The target is an HTH araC/xylS-type domain-containing protein from Gammaproteobacteria. Its binding site spans helices and connecting loops, with exposed hydrophobic side chains among mostly basic charges.

Target sequence: MNKLTEVLLVELIRMNFGQRDDTALLRALADKHIAKALQLMHDNPAKAWSLDTLASEVGMSRAGFAKRFKQRVEYSMFDYLTQLRLQRAQALLEDTELPLYEIASRVGYASDLAFTRTFKKRLGFTPTAYRKTVREKHAQGR

Starting design, an 86-residue minibinder with three helices: SSIERELQEFVEDLVEKLFKRSGLSRRARRRIRRRAAELAEKVKRAALRRLRRAPRDDDMSEEEAIDRLFDAVAAAVERRVRREAR

Folding the sequences together gives this model.
Amino acid sequence: MNKLTEVLLVELIRMNFGQRDDTALLRALADKHIAKALQLMHDNPAKAWSLDTLASEVGMSRAGFAKRFKQRVEYSMFDYLTQLRLQRAQALLEDTELPLYEIASRVGYASDLAFTRTFKKRLGFTPTAYRKTVREKHAQGR
Amino acid sequence: SSIERELQEFVEDLVEKLFKRSGLSRRARRRIRRRAAELAEKVKRAALRRLRRAPRDDDMSEEEAIDRLFDAVAAAVERRVRREAR
């Protein structure tokens, strides 16, 4: 991975860490197994990742991976994956005209209706309402 | 339980939204609507049995497990409605 790609990956991971301080991010990235797992997830958030598949990819036992991931990232792997998928869905809602079923599929949901439920539950509004709000803000800012 | 009630309401709403999207004939929609509660209940029971039977991952939160259940149920209901609409 070249240096520019590495910088972009770090920025994408920082965005998914939310408002956590940089100490937590640096701790996670300093662990090469956890950093590799984060890279794999960010490269393909739609893949049906499990503790077994990620642990195998990084050369760790399942239990060891689950414990270390949570210790370094301060989210379980599954909670991190959900946050990552919703962050990518928000970007697609902002940057494209893709229909919800396509966005849901691209971020790893089997159904756009289930995607909509999880999106609303976790973020407080539906994907459609989010897209409308973002479009209105862009129109006003112009 | 509160989860079972939420899932039942979700399935009912899902079926109605799928009717609006599917372009089904009025006759097909009427037929499926009469059976919708039975179809939704069958899918719900099957999904709940699978969730209770499947080993839970020690690190997966209850919230994430529930979200995955809803996704699996939605996919199954969509396939069933499409099959019935044929």
């Amino acid at each position: 991975m070249n240096k520019l790609t590495e910088v972009l990956l770090v920025e994408l991971i920082r965005m998914n860490f939310g408002q956590r301080d940089d100490t937590a991010l640096l701790r996670a990235l300093a662990d090469k197994h956890i950093a590799k797992a984060l890279q794999l997830m960010h490269d393909n958030p739609a893949k049906a990742w499990s503790l077994d598949t990620l642990a195998s990819e990084v050369g760790m036992s399942r239990a060891g991976f689950a414990k270390r991931f949570k210790q370094r990232v301060e989210y379980s792997m599954f909670d991190y994956l959900t946050q990552l998928r919703l962050q990518r869905a928000q970007a697609l809602l902002e940057d494209t005209e893709l229909p919800l079923y396509e966005i849901a599929s691209r971020v790893g949901y089997a159904s756009d209706l289930a995607f909509t439920r999880t999106f609303k539950k976790r973020l407080g509004f539906t994907p459609t309402a989010y897209r409308k709000t973002v479009r209105e803000k862009h129109a006003q800012g112009r | 339980s509160s989860i079972e009630r939420e899932l039942q309401e979700f399935v009912e709403d899902l079926v109605e939204k799928l009717f609006k999207r599917s372009g089904l004939s009025r006759r097909a929609r009427r037929r499926i609507r009469r059976r919708a509660a039975e179809l939704a209940e069958k899918v719900k029971r099957a999904a709940l049995r699978r969730l209770r039977r499947a080993p839970r991952d020690d690190d997966m939160s209850e919230e994430e497990a529930i979200d995955r259940l809803f996704d699996a149920v939605a996919a199954a209901v969509e396939r069933r409605v499409r099959r019935e609409a044929r």

Binder helix 1 lies against target Leu113 and Ala114, while the end of helix 2 and the following loop meet target Phe78 and Asp79. Helix 3 presents acidic side chains to a basic cluster, target Arg117, Lys121 and Arg122, and reaches the target loop around Ala110. All structures and effects on binding described here are computed, not measured in a laboratory. Each round edits the best binder so far, called the parent.

## Round 1: L14I, D58E, E78M

The predicted affinity of the L14I, D58E, E78M variant falls sharply, and the parent stays. In the parent, binder Leu14 rests on target Leu113, whereas Asp58 and Glu78 only graze target Arg62 and Ser111, respectively. The variant has no reliable pose. Beta-branched isoleucine may fit helix 1 poorly, but the edits cannot be separated.

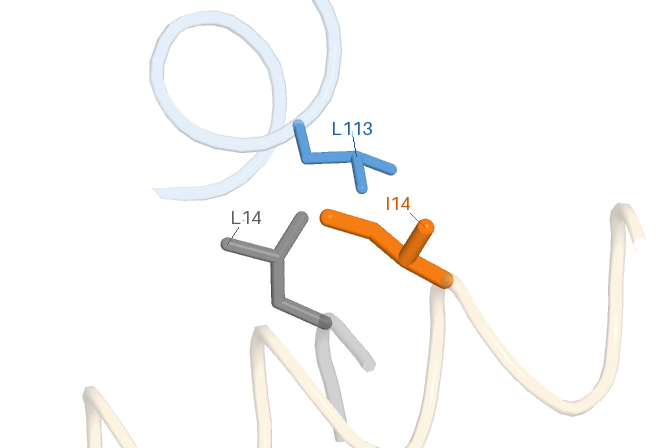
L14I overlaid on the parent's pose beside target Leu113, with the old side chain gray, the new one orange and the target residue blue. These views use one predicted model apiece and draw its polar contacts as dashes; the description keeps to bonds found in a majority of the models.

## Round 2: E64T, I66T

When E64T and I66T are introduced, predicted binding improves, and both are carried forward. Binder Glu64 pairs with target Arg122 but sits close to the like charge of target Asp79. Neutral Thr64 hydrogen-bonds to both and still touches target Phe78, plausibly relieving the repulsion. Position 66 remains marginal. Binder Asp58 and Asp59 also gain salt bridges to target Arg62 and Lys70, respectively.

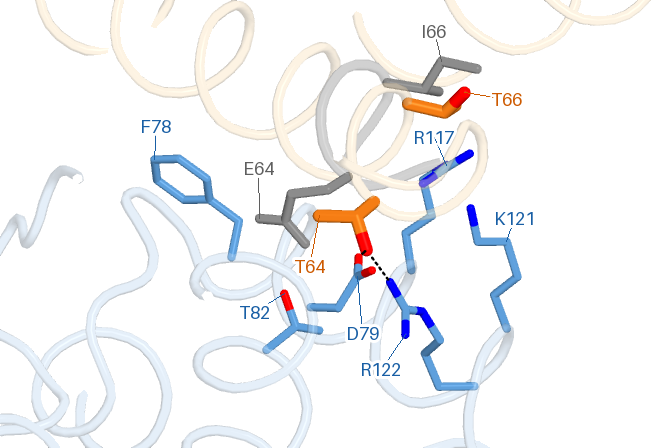
E64T and I66T with target Phe78, Asp79, Arg117, Lys121 and Arg122.

## Round 3: L14E, R21M, A75G

The net result of L14E, R21M and A75G is much poorer predicted binding, so none is kept. The binder cannot be placed with confidence. L14E puts a charge where leucine meets target Leu113, and R21M removes the salt-bridge partner of target Asp112. Either could be costly, while binder Ala75 has only a glancing contact with target Ala110 to lose.

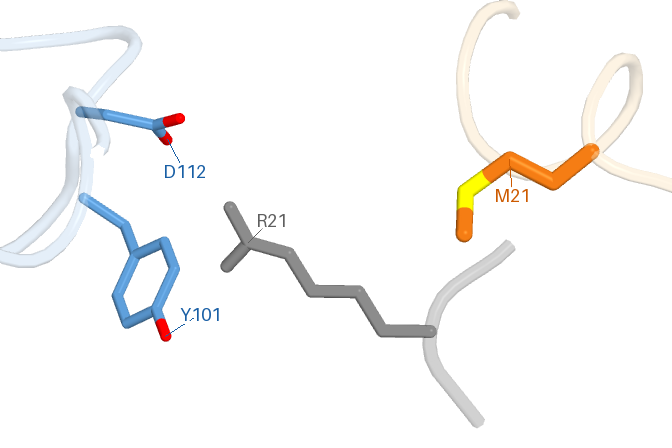
R21M overlaid on the parent's pose, with target Tyr101 and Asp112.

## Round 4: D13N, E78K

The modelled affinity conferred by D13N and E78K trails far behind that of the parent, which is retained. Binder Asp13 has no stable target contact, while Glu78 lies against target Ser111. Both edits make the binder more positive, which may be unfavorable at a largely basic site, although there is no dependable pose to confirm this.

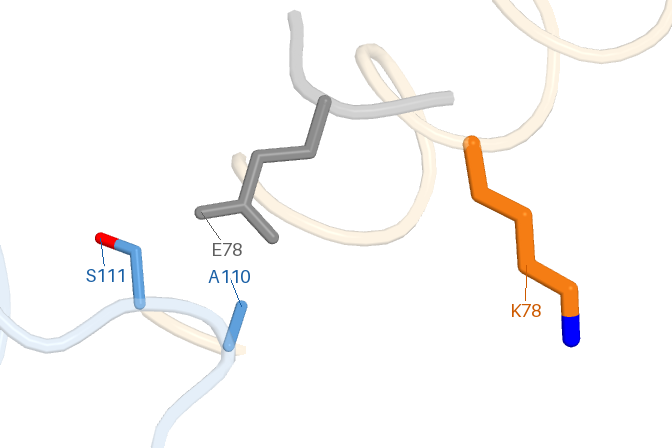
E78K overlaid on the parent's pose, with target Ala110 and Ser111.

## Round 5: A46S, A75G, R80E

With A46S, A75G and R80E, the binder is predicted to bind more tightly and becomes the parent. Binder positions 46 and 80 make no steady target contact, and Gly75 brushes target Ala110 as alanine does. Binder Asp58 even loses its salt bridge to target Arg62. The contacts do not explain the gain.

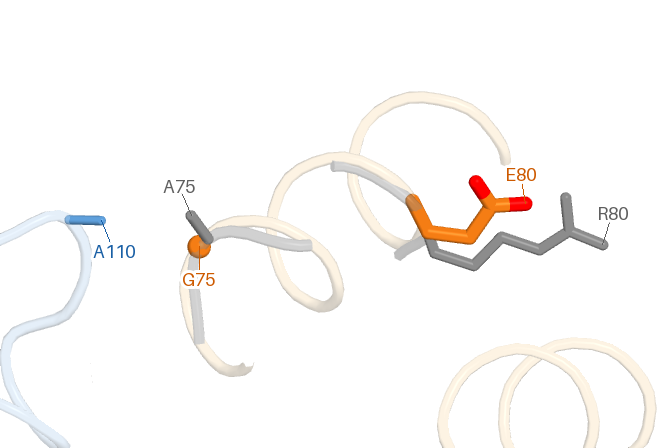
A75G and R80E with target Ala110.

## Round 6: F10H, D67K

The computed affinity of the F10H, D67K variant drops steeply, and it is discarded. In the parent, Phe10 covers target Leu113, Ala114 and Arg117, and binder Asp67 forms salt bridges across the basic cluster. Histidine offers a smaller, more polar surface, and lysine would face like charges. Either may explain why no credible pose emerges.

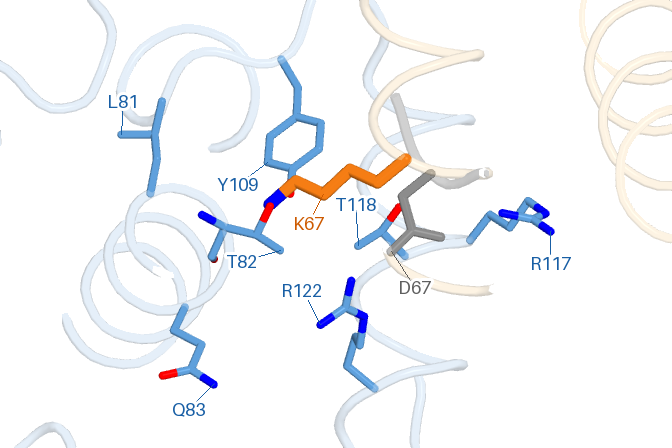
D67K overlaid on the parent's pose, with target residues including Arg117, Thr118 and Arg122.

## Round 7: L14Q

When L14Q alone is introduced, predicted binding declines greatly, and the parent stands. Binder Gln14 still lies against target Leu113, but a polar amide is probably a poorer partner for it in this arrangement. Binder Glu78 also loses its packing and hydrogen bond with target Ser111, along with its proximity to acidic target Asp112, suggesting a shift that extends to helix 3.

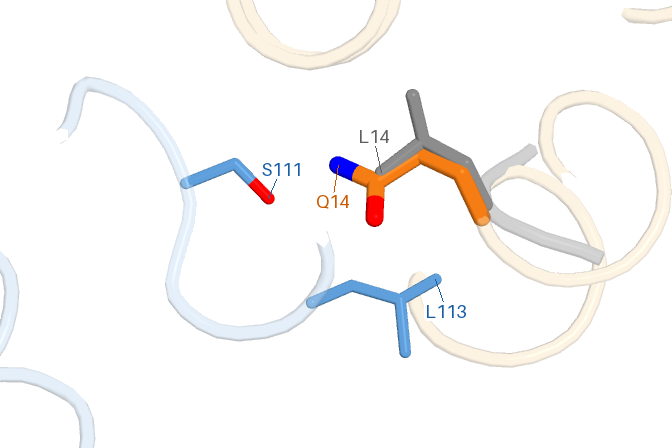
L14Q with target Ser111 and Leu113.

## Round 8: D57N, R68F, F70L

The net result of D57N, R68F and F70L is far weaker predicted binding, and the edits are dropped. Binder Asn57 gives up the aspartate's salt bridge to target Arg62 and only skims target Lys67 and Lys70. Binder Phe68 and Leu70 preserve contact with target Phe78 and Arg117, respectively, but binder Asp67 no longer pairs with that arginine. The lost charge pairs may contribute to the decline.

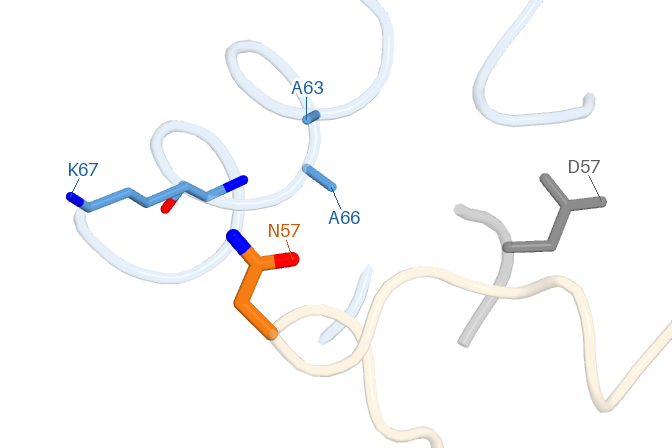
D57N with target Ala63, Ala66 and Lys67, with the parent overlaid on the new pose.

## Round 9: D71N

The predicted affinity conferred by D71N exceeds that of the parent, and the edit is kept. Binder Asp71 hydrogen-bonds to the backbone of target Ala110 and Ser111. Asn71 bonds to the backbone of target Gly108 and Ala110 while staying against Tyr109. An amide can donate as well as accept hydrogen bonds, which may suit this loop better. Elsewhere, binder Lys17 replaces Arg21 as the partner of target Asp112, and binder Glu63 and Asp67 lose contacts with target Lys121.

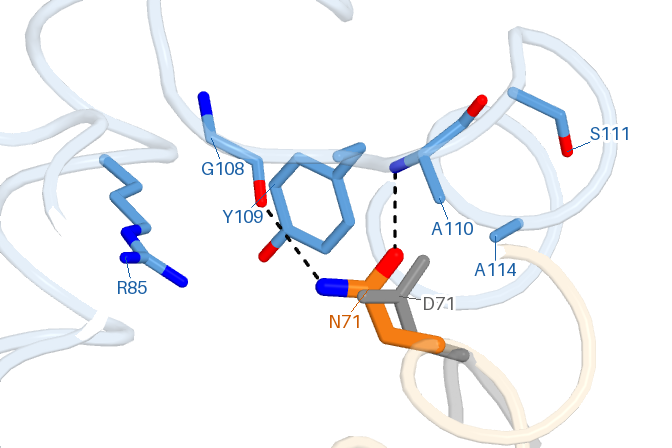
D71N with target residues including Gly108, Tyr109, Ala110 and Ser111.

## Round 10: D13E, S61D, F70E

With D13E, S61D and F70E, the binder is expected to bind much more loosely, so the parent remains. No pose is trustworthy. Binder Asp13 is peripheral, but Ser61 hydrogen-bonds to target Asp79, which would probably repel an aspartate. F70E removes the ring lying on target Arg117, and its complementary charge does not rescue this combination.

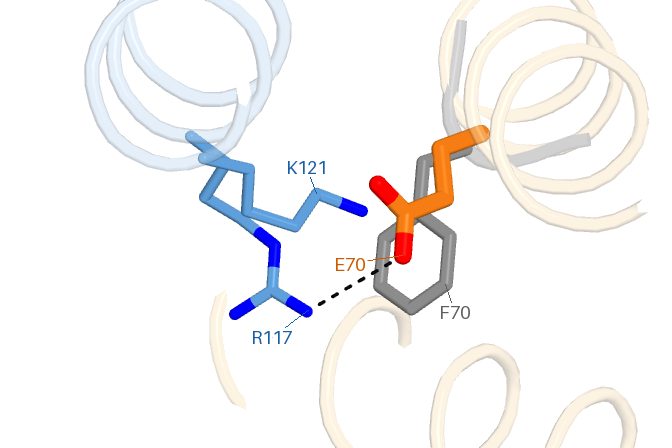
F70E with target Arg117 and Lys121.

## Round 11: L14Q, L18A, P55V

The predicted affinity of the L14Q, L18A, P55V variant rises sharply, and it becomes the parent. Binder position 14 trades packing on target Leu113 for a hydrogen bond to target Ser111. Positions 18 and 55 have no stable target contact, yet binder Asp57 gains a backbone hydrogen bond to target Arg62, and Asp58 settles against target Leu51 and Phe78.

Because L14Q alone is unfavorable in round 7, context evidently matters. The smaller Ala18 may let helix 1 reseat, removing proline may reshape the end of helix 2, and Asn71 is now present too. No single edit can be credited.

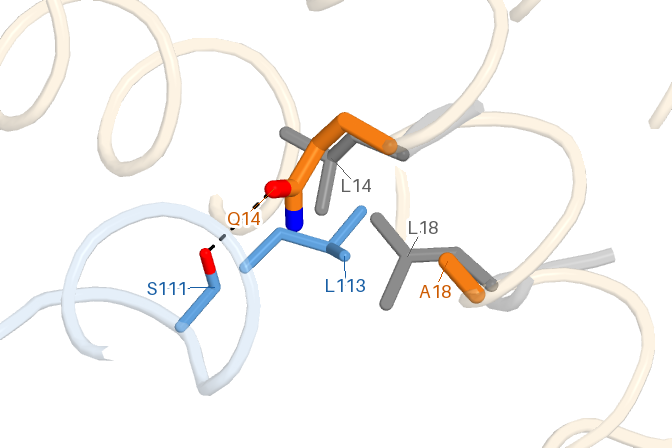
L14Q and L18A with target Ser111 and Leu113.

## Round 12: E63F

When E63F is introduced, modelled binding declines severely, and the edit is rejected. Binder Glu63, near the start of helix 3, lies against target Lys121 and forms a salt bridge with target Arg122. Phenylalanine removes the charge and adds bulk, and the binder can no longer be placed reliably. A ring appears to be no substitute for this acid.

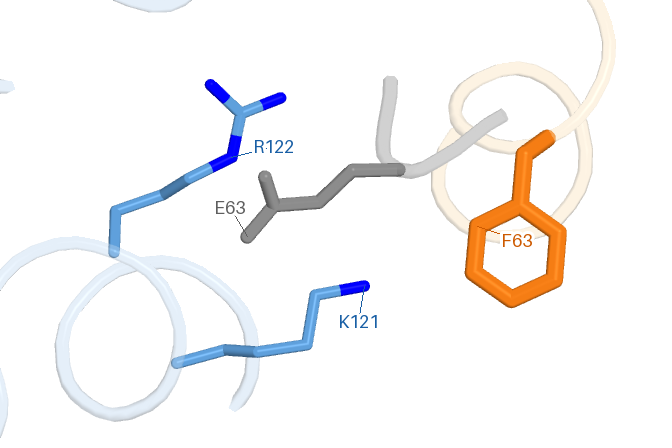
E63F overlaid on the parent's pose, with target Lys121 and Arg122.

## Round 13: M60Q, R68I, F70S

Together, M60Q, R68I and F70S give much poorer predicted binding, leaving the parent in place. Binder Met60 and Arg68 both lean on target Phe78, and binder Phe70 on target Arg117. The replacements are more polar or shorter and probably weaken packing at both patches, though the variant's pose is too uncertain to tell.

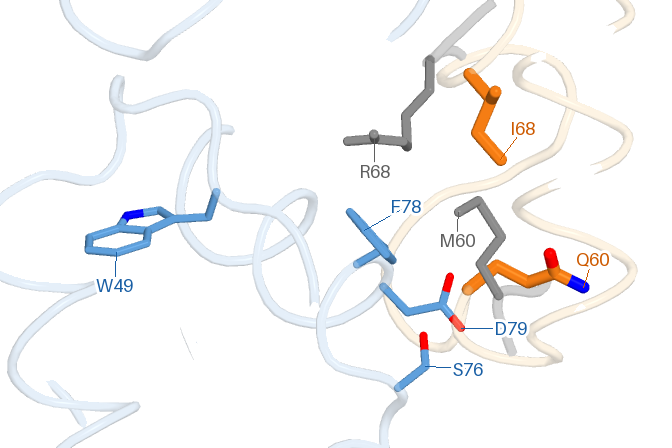
M60Q and R68I overlaid on the parent's pose, with target Trp49, Ser76, Phe78 and Asp79.

## Round 14: S61P, E63D, A74G

The computed affinity conferred by S61P, E63D and A74G falls far short of the parent's, and none is retained. Binder Pro61 lacks serine's hydroxyl and backbone NH and loses the hydrogen bonds to target Asp79. The shorter Asp63 pairs with target Lys121 instead of Arg122, while Gly74 remains marginal. Binder residues 57 to 59 also shed contacts, suggesting a disturbed loop region. New bonds from binder Arg21 to target Asp112 and binder Asn71 to target Ser111 do not compensate.

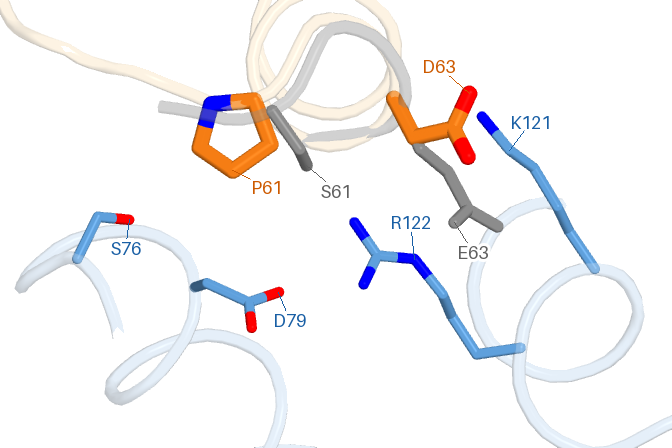
E63D and S61P with target Ser76, Asp79, Lys121 and Arg122.

## Round 15: F70M, A74S

With F70M and A74S, the binder is predicted to bind more loosely, and the parent is kept. Binder Met70 still contacts target Arg117, and Ser74 adds a hydrogen bond to target Ser111, but binder Asp57 loses its backbone bond to target Arg62. Flexible methionine may cover the arginine less well than a flat ring, although the serine could also carry a cost.

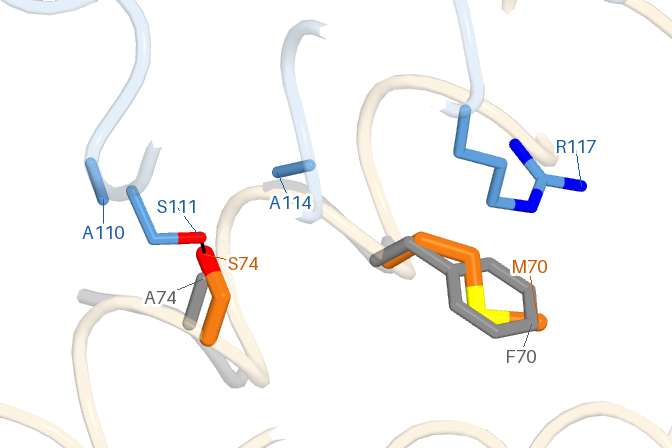
A74S and F70M with target Ala110, Ser111, Ala114 and Arg117.

## Round 16: M60F, D67F, R68T

The predicted affinity of the M60F, D67F, R68T variant decreases greatly, and it is set aside. D67F removes the binder carboxylate shared by target Arg117, Lys121 and Arg122. The other edits replace long, flexible side chains around target Phe78 with a rigid ring and a short branch. Both changes could matter, but no convincing pose is available.

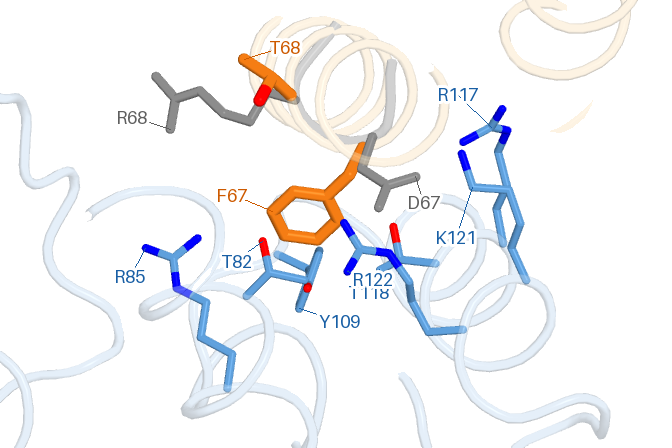
D67F and R68T overlaid on the parent's pose, with target residues including Arg117, Thr118, Lys121 and Arg122.

## Round 17: E63N, N71T

When E63N and N71T are introduced, predicted binding deteriorates sharply, and the parent is unchanged. Neutral Asn63 in the binder cannot form a salt bridge with target Arg122, and Thr71 may be too short to reach the backbone of target Gly108 and Ala110. These readings rest on the parent, since the variant's placement is unresolved.

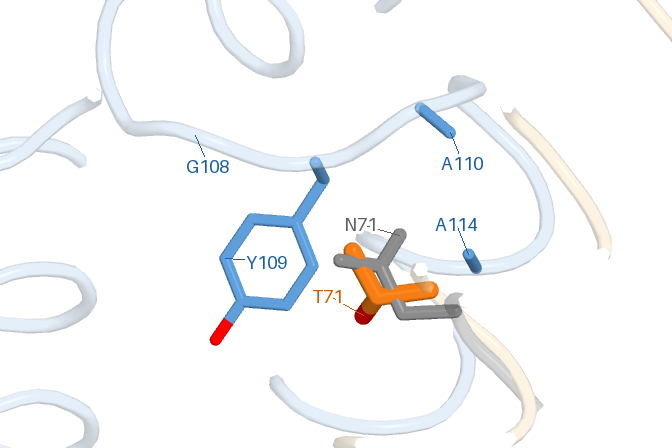
N71T overlaid on the parent's pose, with target Gly108, Tyr109, Ala110 and Ala114.

## Round 18: Q14L, K17E

On balance, Q14L and K17E leave predicted binding about the same, and the parent stays. Binder Leu14 exchanges the hydrogen bond to target Ser111 for renewed packing on target Leu113. Binder Glu17 still touches that leucine but lacks lysine's salt bridge to target Asp112. The edits may offset each other, or each may matter little in this background.

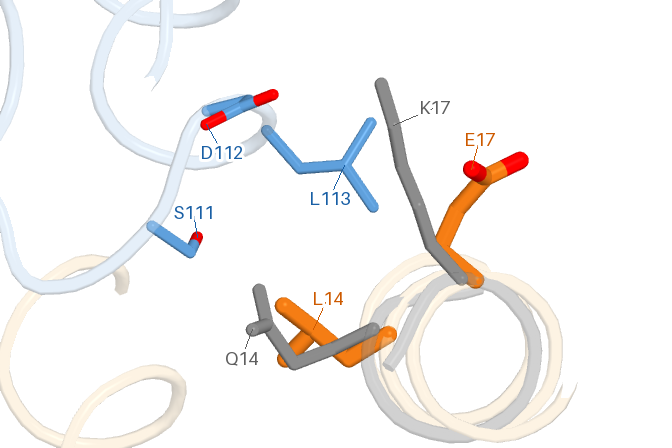
Q14L and K17E with target Ser111, Asp112 and Leu113.

## Round 19: S61D, R68Y, F70Y

The modelled affinity conferred by S61D, R68Y and F70Y lies far below the parent's, and the variant is dropped. The binder's new tyrosines maintain contact with target Phe78 and Arg117. Binder Asp61, however, faces target Asp79 with a like charge in place of hydrogen bonds, and binder residues 57 to 59 lose contacts with target Arg62, Phe78 and Ser76. Repulsion at the loop is a plausible cause, though it is not isolated.

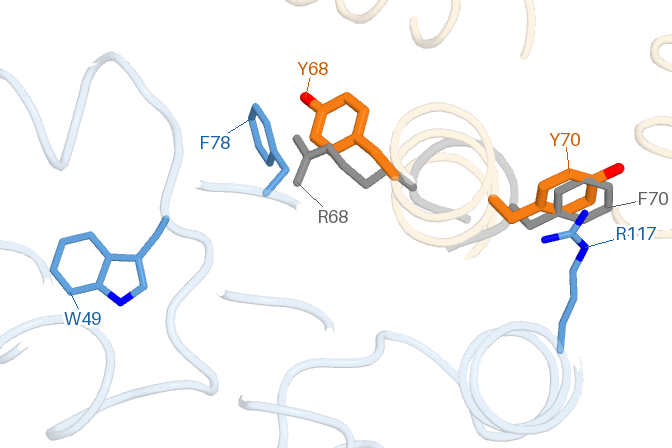
R68Y and F70Y with target Trp49, Phe78 and Arg117.

## Final design and target preferences

The best design is the round 11 variant, carrying L14Q, L18A, A46S, P55V, E64T, I66T, D71N, A75G and R80E. Its interface is confidently modelled, and its predicted binding is far better than that of the starting design.

Final sequence: SSIERELQEFVEDQVEKAFKRSGLSRRARRRIRRRAAELAEKVKRSALRRLRRAVRDDDMSEETATDRLFNAVAGAVEREVRREAR

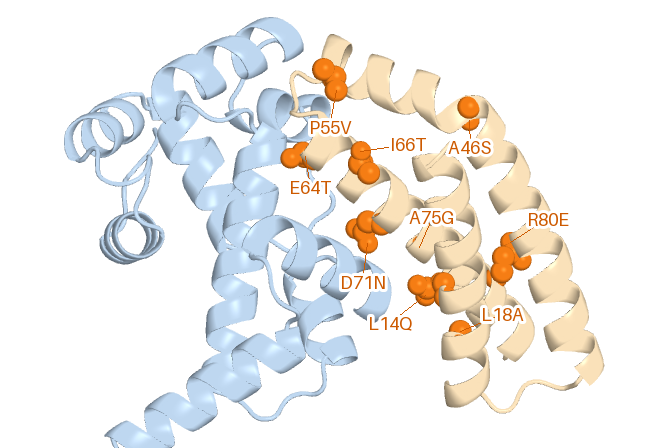
The final complex, with the target pale blue, the binder pale orange and side chains that differ from the start as orange spheres.

The predictions favor acids facing the target's basic residues: binder Glu6, Glu63 and Asp67 at the cluster of Arg117, Lys121 and Arg122, and binder Asp58 and Asp59 at target Arg62 and Lys70. Of these, only Glu63 is tested alone. Beside target Asp79, they favor small, neutral hydroxyl side chains, as in binder Ser61 and Thr64. The target backbone at Gly108 and Ala110 is best served by asparagine at binder position 71.

The favored packing places binder Phe10 on target Leu113 and Ala114, binder Phe70 on target Arg117, and the long binder side chains Met60 and Arg68 on target Phe78, although the evidence comes from combined edits. Binder position 14 can use leucine against target Leu113 or, given suitable surroundings, glutamine bonded to target Ser111.

The predictions argue against acids near target Asp79, proline at binder position 61, loss of negative charge at binder positions 63 and 67, and smaller or more polar replacements for the binder's interface phenylalanines.